Editing a nanobody against an Ltp-like lipoprotein from Actinomycetota

The surface this nanobody covered was a patch of helices and loops, rich in methionine and tyrosine, with polar and charged side chains among them. It belongs to a putative host cell surface-exposed lipoprotein from Actinomycetota that contains an Ltp-like helix-turn-helix region. All structures and outcomes here were computed from models of the interface, and none was measured.

Target sequence: MKPSPSPTVKTTSVKPSVKPSPSPTVKPSVKPSVKPSPKIIVKKETLSQKNAVKAAENYIRIMPFSRDGLIKQLKYEGYSTADATYAVDKLKIDYNKQALKAAETYLDMMAFSRSGLIKQLKYEGYTTKQATYAVDKVGL

Starting nanobody: EVQLVESGGGLVQAGGSLGLSCSASGLLFSMYLMGWYRQAPGKQREFVARILSDIVIDYADTVKGRFTISRDNAKNTVYLQMNSLKPEDTAVYYCSSQLSRSLEYWGQGTLVTVSS

Computed backbone of the complex, before any changes:
């Protein structure tokens, strides 16, 4: 339904009672839908946004991602920056846990010093706090 | 889901150069450890080079200084530039992609023949 959040829709400030327009035909007692309609703040997801959310969920199920990395992955698939960002942020992903999973995967395949692993995680788009958390958790 | 396709193999004279590429499709592969391995007839497959990022690269001792691995994440492509080729570099070269210790993908291989 429509209830839109738009404030500018009331640019016409003319009230009927202030303009005595001789409009003799009154609208019969049509049931006014005076329900307090929700003001335009209703945020309805588009199909493209819903699809982006599903894609993001599938990607984090397969492997860990930083926020920026997941956005890039969705854009690689063809989602707009806006839809990718919306989807990734809607999921409320714990990027400390993502960074930890990434650190564990890297250490399983190769040796790293503490500073080297932090640098690699930041290269993949994790923040310094997320990378440091992950590297602390794996005991480096 | 990940598919790897090598190209660039062929016949080359000793001392020559050859560039291999490996195109990956599927996930954006910046997190993947990408590598090149080779197998000569009658021998076990051996490691050649691997790359995780511009700062995390390993080479086998037998190719250091002659081969260079690189990646272009925007194109999902990994390259192996081979210089100063020797007859013992003759092998089928395979591209590999590893997401974890238990998830690994391989290409079909491309033949490199180095004649003396």
């Amino acid at each position: 339904m429509k209830p839109s959040p738009s404030p500018t829709v009331k640019t016409t400030s003319v009230k009927p009672s202030v303009k005595p327009s001789p409009s003799p035909t009154v609208k019969p007692s049509v049931k006014p839908s005076v329900k307090p309609s929700p003001k335009i703040i209703v945020k309805k997801e588009t199909l493209s946004q819903k699809n982006a959310v599903k894609a993001a969920e599938n990607y984090i199920r397969i492997m860990p991602f930083s926020r920026d990395g997941l956005i890039k992955q969705l854009k690689y698939e063809g989602y707009s920056t806006a839809d990718a960002t919306y989807a990734v942020d809607k999921l409320k992903i714990d990027y400390n846990k993502q960074a930890l999973k990434a650190a564990e995967t890297y250490l399983d395949m190769m040796a790293f010093s503490r500073s080297g692993l932090i640098k690699q995680l930041k290269y993949e788009g994790y923040t310094t706090k997320q990378a440091t958390y992950a590297v602390d958790k794996v005991g480096l | 889901e990940v598919q790897l396709v090598e190209s660039g193999g062929g016949l080359v004279q000793a001392g020559g150069s050859l560039g291999l590429s490996c195109s990956a499709s599927g996930l954006l592969f910046s997190m993947y450890l990408m590598g090149w391995y080779r197998q000569a007839p009658g021998k076990q497959r051996e490691f050649v080079a691997r790359i995780l990022s511009d700062i995390v690269i390993d080479y086998a001792d037998t190719v250091k200084g002659r081969f260079t691995i690189s990646r272009d994440n925007a194109k999902n492509t990994v390259y192996l530039q081979m210089n100063s080729l020797k007859p013992e570099d003759t092998a089928v070269y395979y591209c590999s992609s590893q997401l974890s210790r238990s998830l690994e993908y391989w290409g079909q291989g491309t033949l490199v023949t180095v004649s003396s």

Numbering is sequential along each chain, with no antibody scheme applied. At the start, the binder's CDR1 lay against target Met63, Gln73, Met109 and Met110. CDR2 covered target residues from Tyr106 to Tyr123, CDR3 reached target Met63, Asp108 and Met109, and framework Asn76 hydrogen bonded to target Tyr76. Every edit was made in the binder, on the running best.

Round 1 changed leucine 99 to tyrosine in CDR3, and the variant was predicted to bind about as tightly as the starting design. The leucine had touched target Met63, while the larger ring also reached Pro64, Thr105 and Tyr106. The pose shifted, though, gaining a backbone hydrogen bond to target Tyr76 and losing contacts such as binder Leu33 with target Met109. Gains and losses may have cancelled, and the edit was not kept.

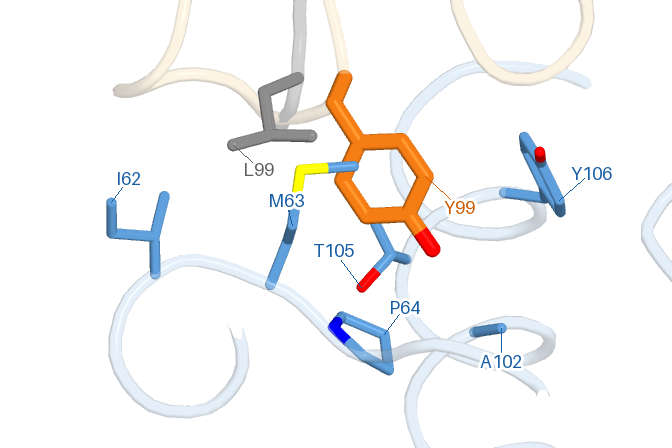
Leucine 99 to tyrosine, with the old side chain gray, the new one orange and target residues including Met63, Pro64, Thr105 and Tyr106 blue. Throughout, dashed lines are the polar contacts of just the one model drawn; a bond that most other predictions lack is treated as absent in the text.

In round 2, arginine 50 to leucine in CDR2 was computed to disfavor binding. The arginine had rested on target Met110, and the variant could not be placed reliably. Leucine usually suits a methionine neighbor, so the arginine's reach or charge may have mattered.

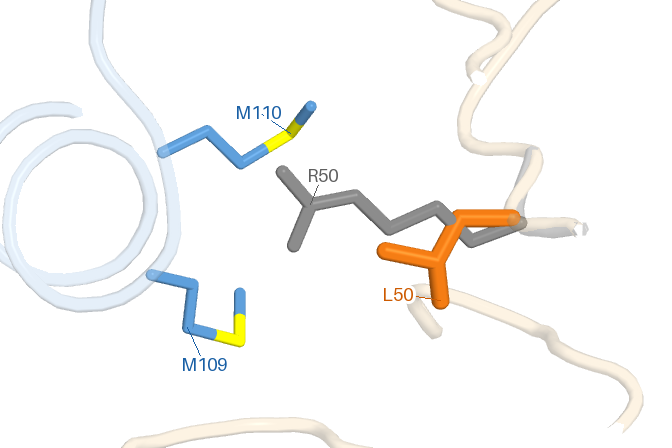
Arginine 50 to leucine, laid onto the earlier pose beside target Met109 and Met110.

Round 3 paired leucine 27 to isoleucine with leucine 33 to phenylalanine, both in CDR1, and left the modelled binder less sticky. Binder Leu27 had only grazed target Gln73, whereas Leu33 had sat against target Met109 and Met110. A rigid ring might have crowded those methionines, but with no dependable pose and neither edit tried alone, the cause stayed open.

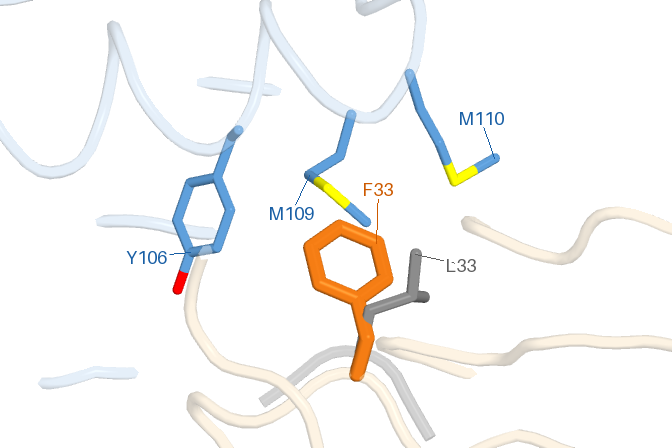
Leucine 33 to phenylalanine, with target Tyr106, Met109 and Met110.

Carrying isoleucine 55 to tyrosine in CDR2, the round 4 binder was expected to bind like the running best. Either side chain leaned on target Lys119, whose hydrocarbon stem can accept aliphatic or aromatic partners. A shift in pose added a hydrogen bond from binder Asn73 to target Tyr123 without evident benefit, so the starting design stayed.

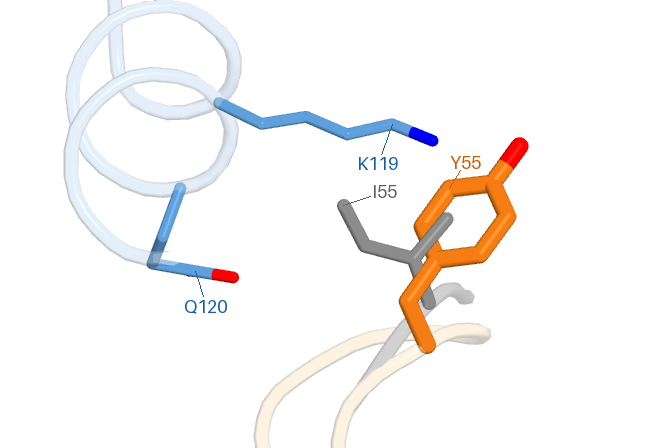
Isoleucine 55 to tyrosine, with target Lys119 and Gln120.

In round 5, serine 53 to aspartate and isoleucine 55 to glycine, both in CDR2, together impaired predicted binding. The serine had hydrogen bonded to target Gln120 and touched Tyr123, and the isoleucine had covered target Lys119. No trustworthy pose emerged. A new negative charge near target Glu124, the loss of packing with glycine, or both could have been responsible.

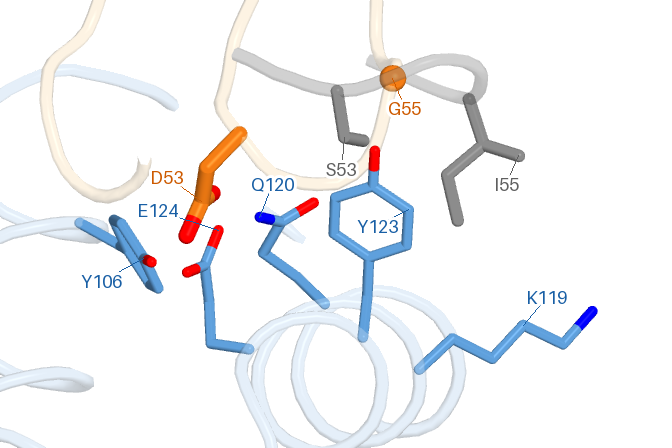
Serine 53 to aspartate and isoleucine 55 to glycine, laid onto the earlier pose near target Lys119, Gln120, Tyr123 and Glu124.

The round 6 variant combined methionine 31 to lysine in CDR1 with leucine 99 to tyrosine and, set against the running best, was predicted to be a far stronger binder. Binder Met31 had touched only target Met63. The lysine kept that contact, lay against target Phe65 and hydrogen bonded to the backbone of Pro64, a natural fit for a greasy stem ending in a donor. Binder Tyr99 met target Met63 and Thr105.

The pose also moved, bringing binder Asp54 into a hydrogen bond with target Tyr123 and parting binder Leu28 and Asn76 from target Gln73 and Tyr76. Since the tyrosine alone had been neutral, the lysine seemed necessary for the gain, although the two may have cooperated. Both were carried forward.

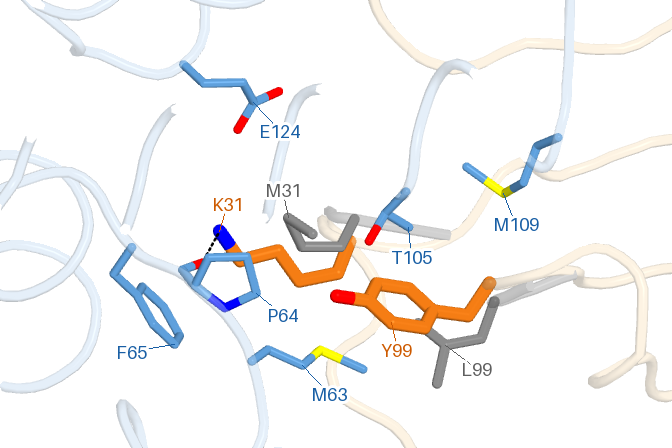
Methionine 31 to lysine and leucine 99 to tyrosine, with the old binder laid onto the new pose near target Met63, Pro64, Phe65 and Thr105.

Round 7 changed leucine 33 to glutamine in CDR1 and serine 100 to isoleucine in CDR3, and the variant was computed to bind far less tightly than the running best. The leucine had nestled against target Met109 and Met110, while the serine had only brushed target Asp108 and Met109. A polar amide plausibly suited the methionines poorly, but the variant had no reliable pose and the edits were not separated.

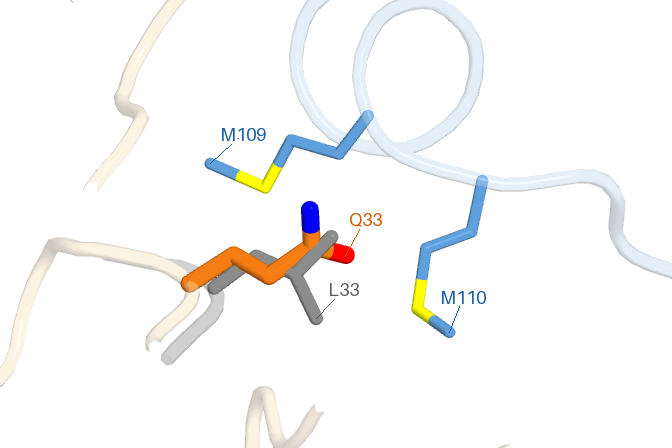
Leucine 33 to glutamine, with target Met109 and Met110.

In round 8, tyrosine 32 to glycine in CDR1 strongly disfavored modelled binding. The ring had lain on target Met63, and glycine made no lasting contact. The binder resettled, its Leu28, Leu33 and Asp54 losing contacts with target Tyr59, Met109 and Tyr123, respectively. New contacts, including a salt bridge from binder Lys31 to target Glu124, did not compensate. The ring may have braced the loop as well as covering the methionine.

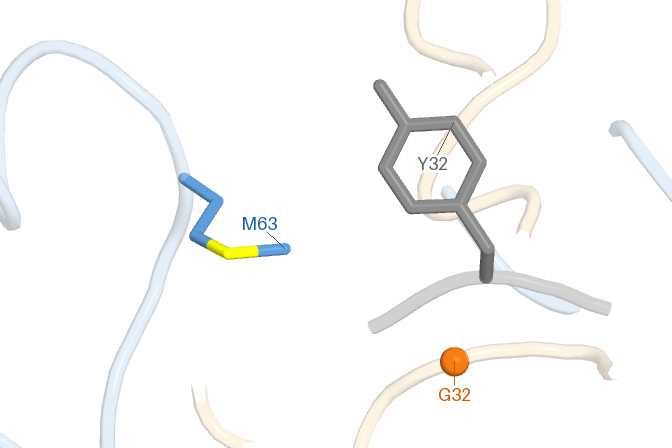
Tyrosine 32 to glycine, with target Met63.

Round 9, arginine 101 to leucine in CDR3, rendered the binder less sticky in the prediction. The arginine had made a backbone hydrogen bond with target Asp108, which the leucine hardly reached in the shifted pose. A positive side chain probably helped hold the loop near that acid.

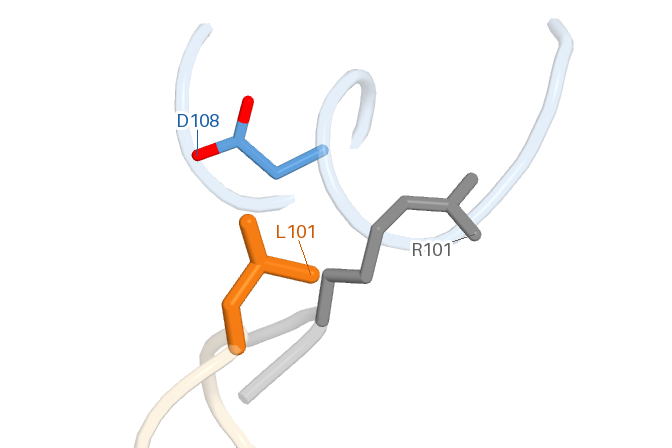
Arginine 101 to leucine, with target Asp108.

Carrying arginine 50 to glycine and leucine 52 to serine in CDR2, the round 10 binder was expected to bind far worse than the running best. Both original residues had pressed on target Met110, and the leucine also on Tyr106 and Gln120. Shrinking them presumably uncovered this largely nonpolar patch, though there was no convincing pose and no way to apportion the loss.

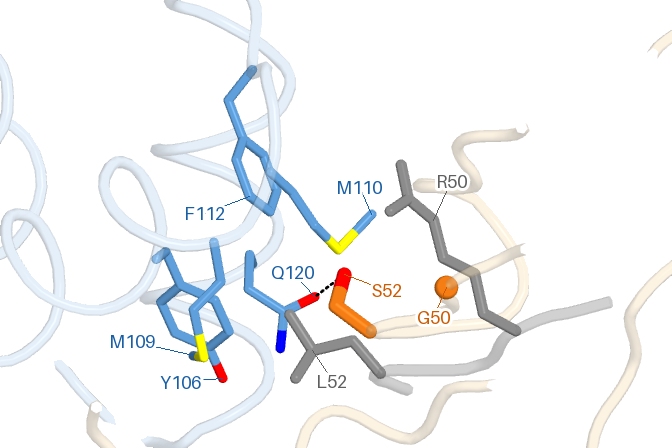
Arginine 50 to glycine and leucine 52 to serine, with target Tyr106, Met109, Met110, Phe112 and Gln120.

In round 11, valine 56 to asparagine in CDR2 impaired computed binding. The valine had fitted against target Met110, Phe112 and Gln120. Asparagine kept Phe112 and hydrogen bonded to Gln120, but the pose shifted and both it and binder Leu33 lost target Met110. The new bond apparently did not repay the lost hydrophobic packing.

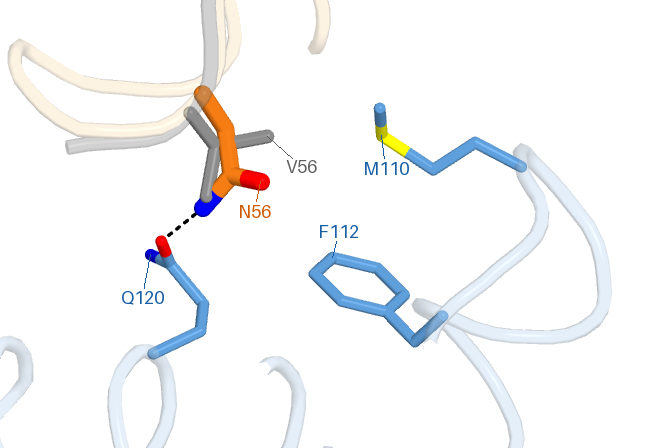
Valine 56 to asparagine, with target Met110, Phe112 and Gln120.

The round 12 variant, leucine 28 to isoleucine in CDR1, was a stronger predicted binder than the running best. The leucine had been touching target Tyr59 and Met63, and isoleucine held both while adding Phe65. The two side chains are the same size, so branching closer to the backbone likely matched this aromatic patch better. The edit was carried forward.

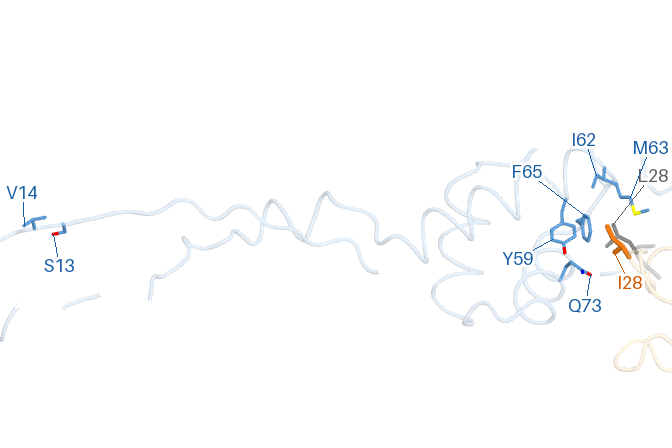
Leucine 28 to isoleucine, with target residues including Tyr59, Met63 and Phe65.

Round 13 reverted lysine 31 to methionine, and the variant was modelled as binding far less tightly than the running best. Methionine retained target Met63 but lost Phe65 and the bond to the Pro64 backbone, for which its side chain has no donor. This isolated the lysine as a major contributor in this background, and it stayed.

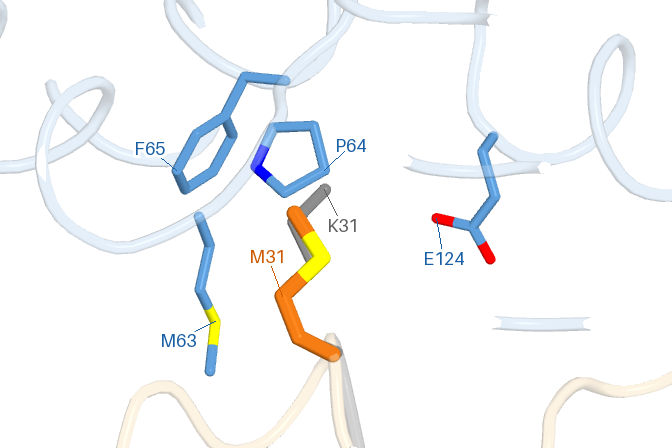
Lysine 31 to methionine, with target Met63, Pro64, Phe65 and Glu124.

In round 14, aspartate 54 to glutamate in CDR2 had a neutral influence on predicted binding. The longer acid still hydrogen bonded to target Tyr123, although it no longer lay against that residue. Either carboxylate seemed adequate, and the aspartate remained.

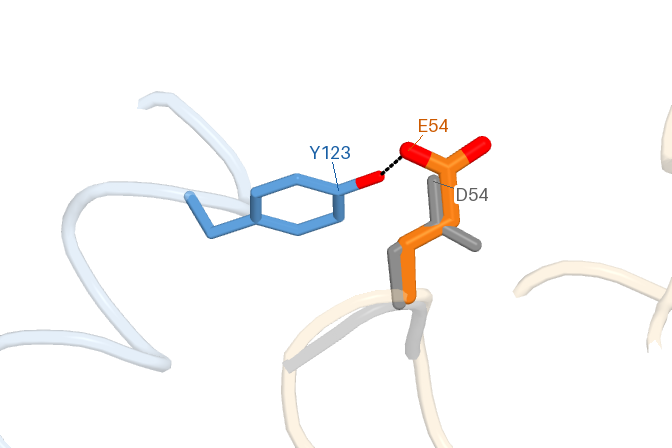
Aspartate 54 to glutamate, with target Tyr123.

Round 15, glutamate 104 to arginine in CDR3, made the modelled binder neither more nor less sticky. Neither side chain had a consistent partner on the target, which probably explains why reversing the charge mattered so little. The edit was dropped.

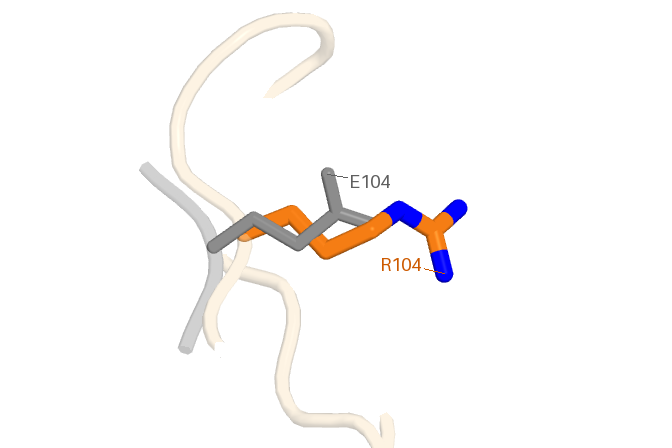
Glutamate 104 to arginine, with no target residue close enough to be drawn.

Carrying both aspartate 54 to glutamate and glutamate 104 to arginine, the round 16 binder was expected to bind like the running best. Binder Glu54 touched and hydrogen bonded to target Tyr123 as the aspartate had, and binder Arg104 again found no steady partner. Neither edit was kept.

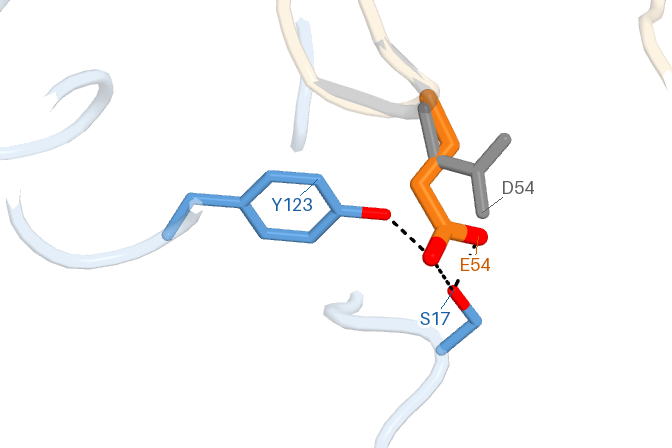
Aspartate 54 to glutamate, with the old binder laid onto the new pose near target Ser17 and Tyr123.

The overall best was the round 12 design, carrying leucine 28 to isoleucine, methionine 31 to lysine and leucine 99 to tyrosine. It was predicted to bind far better than the start, with moderate confidence in the modelled interface.

Final nanobody: EVQLVESGGGLVQAGGSLGLSCSASGLIFSKYLMGWYRQAPGKQREFVARILSDIVIDYADTVKGRFTISRDNAKNTVYLQMNSLKPEDTAVYYCSSQYSRSLEYWGQGTLVTVSS

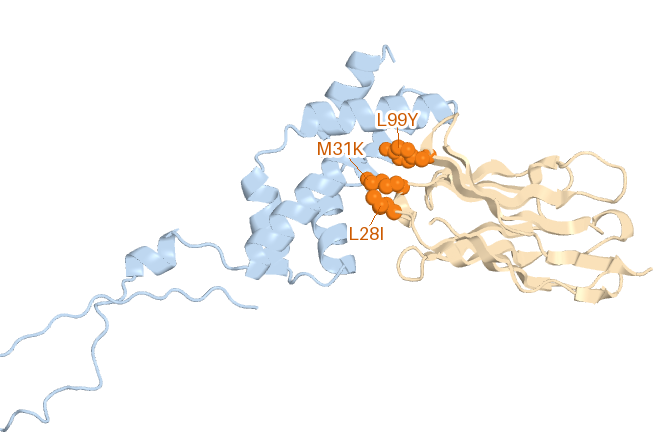
The whole final complex, with the target pale blue, the binder pale orange and the side chains that differ from the start as orange spheres.

The predictions favored a binder that covered both methionine patches of this target. Around target Tyr59, Met63 and Phe65, that meant isoleucine at binder position 28, the tyrosine ring at 32 and, above all, a lysine at 31 able to bond to the backbone of target Pro64. Binder Tyr99 fitted alongside, although it showed no benefit alone. Around target Met109, Met110 and Phe112, the favored designs kept aliphatic side chains at binder positions 33, 52 and 56 and the long arginine at 50, with the evidence for 33 and 52 coming only from paired edits.

Among the polar contacts, the favored designs kept binder Arg101 against target Asp108, binder Ser53 against target Gln120 and either acid at binder position 54 against target Tyr123. Binder position 55 tolerated tyrosine, and 104 tolerated a charge reversal. The predictions argued against cutting contact residues down to glycine, putting polar amides against the methionines, or replacing the interface lysine and arginines with purely nonpolar side chains.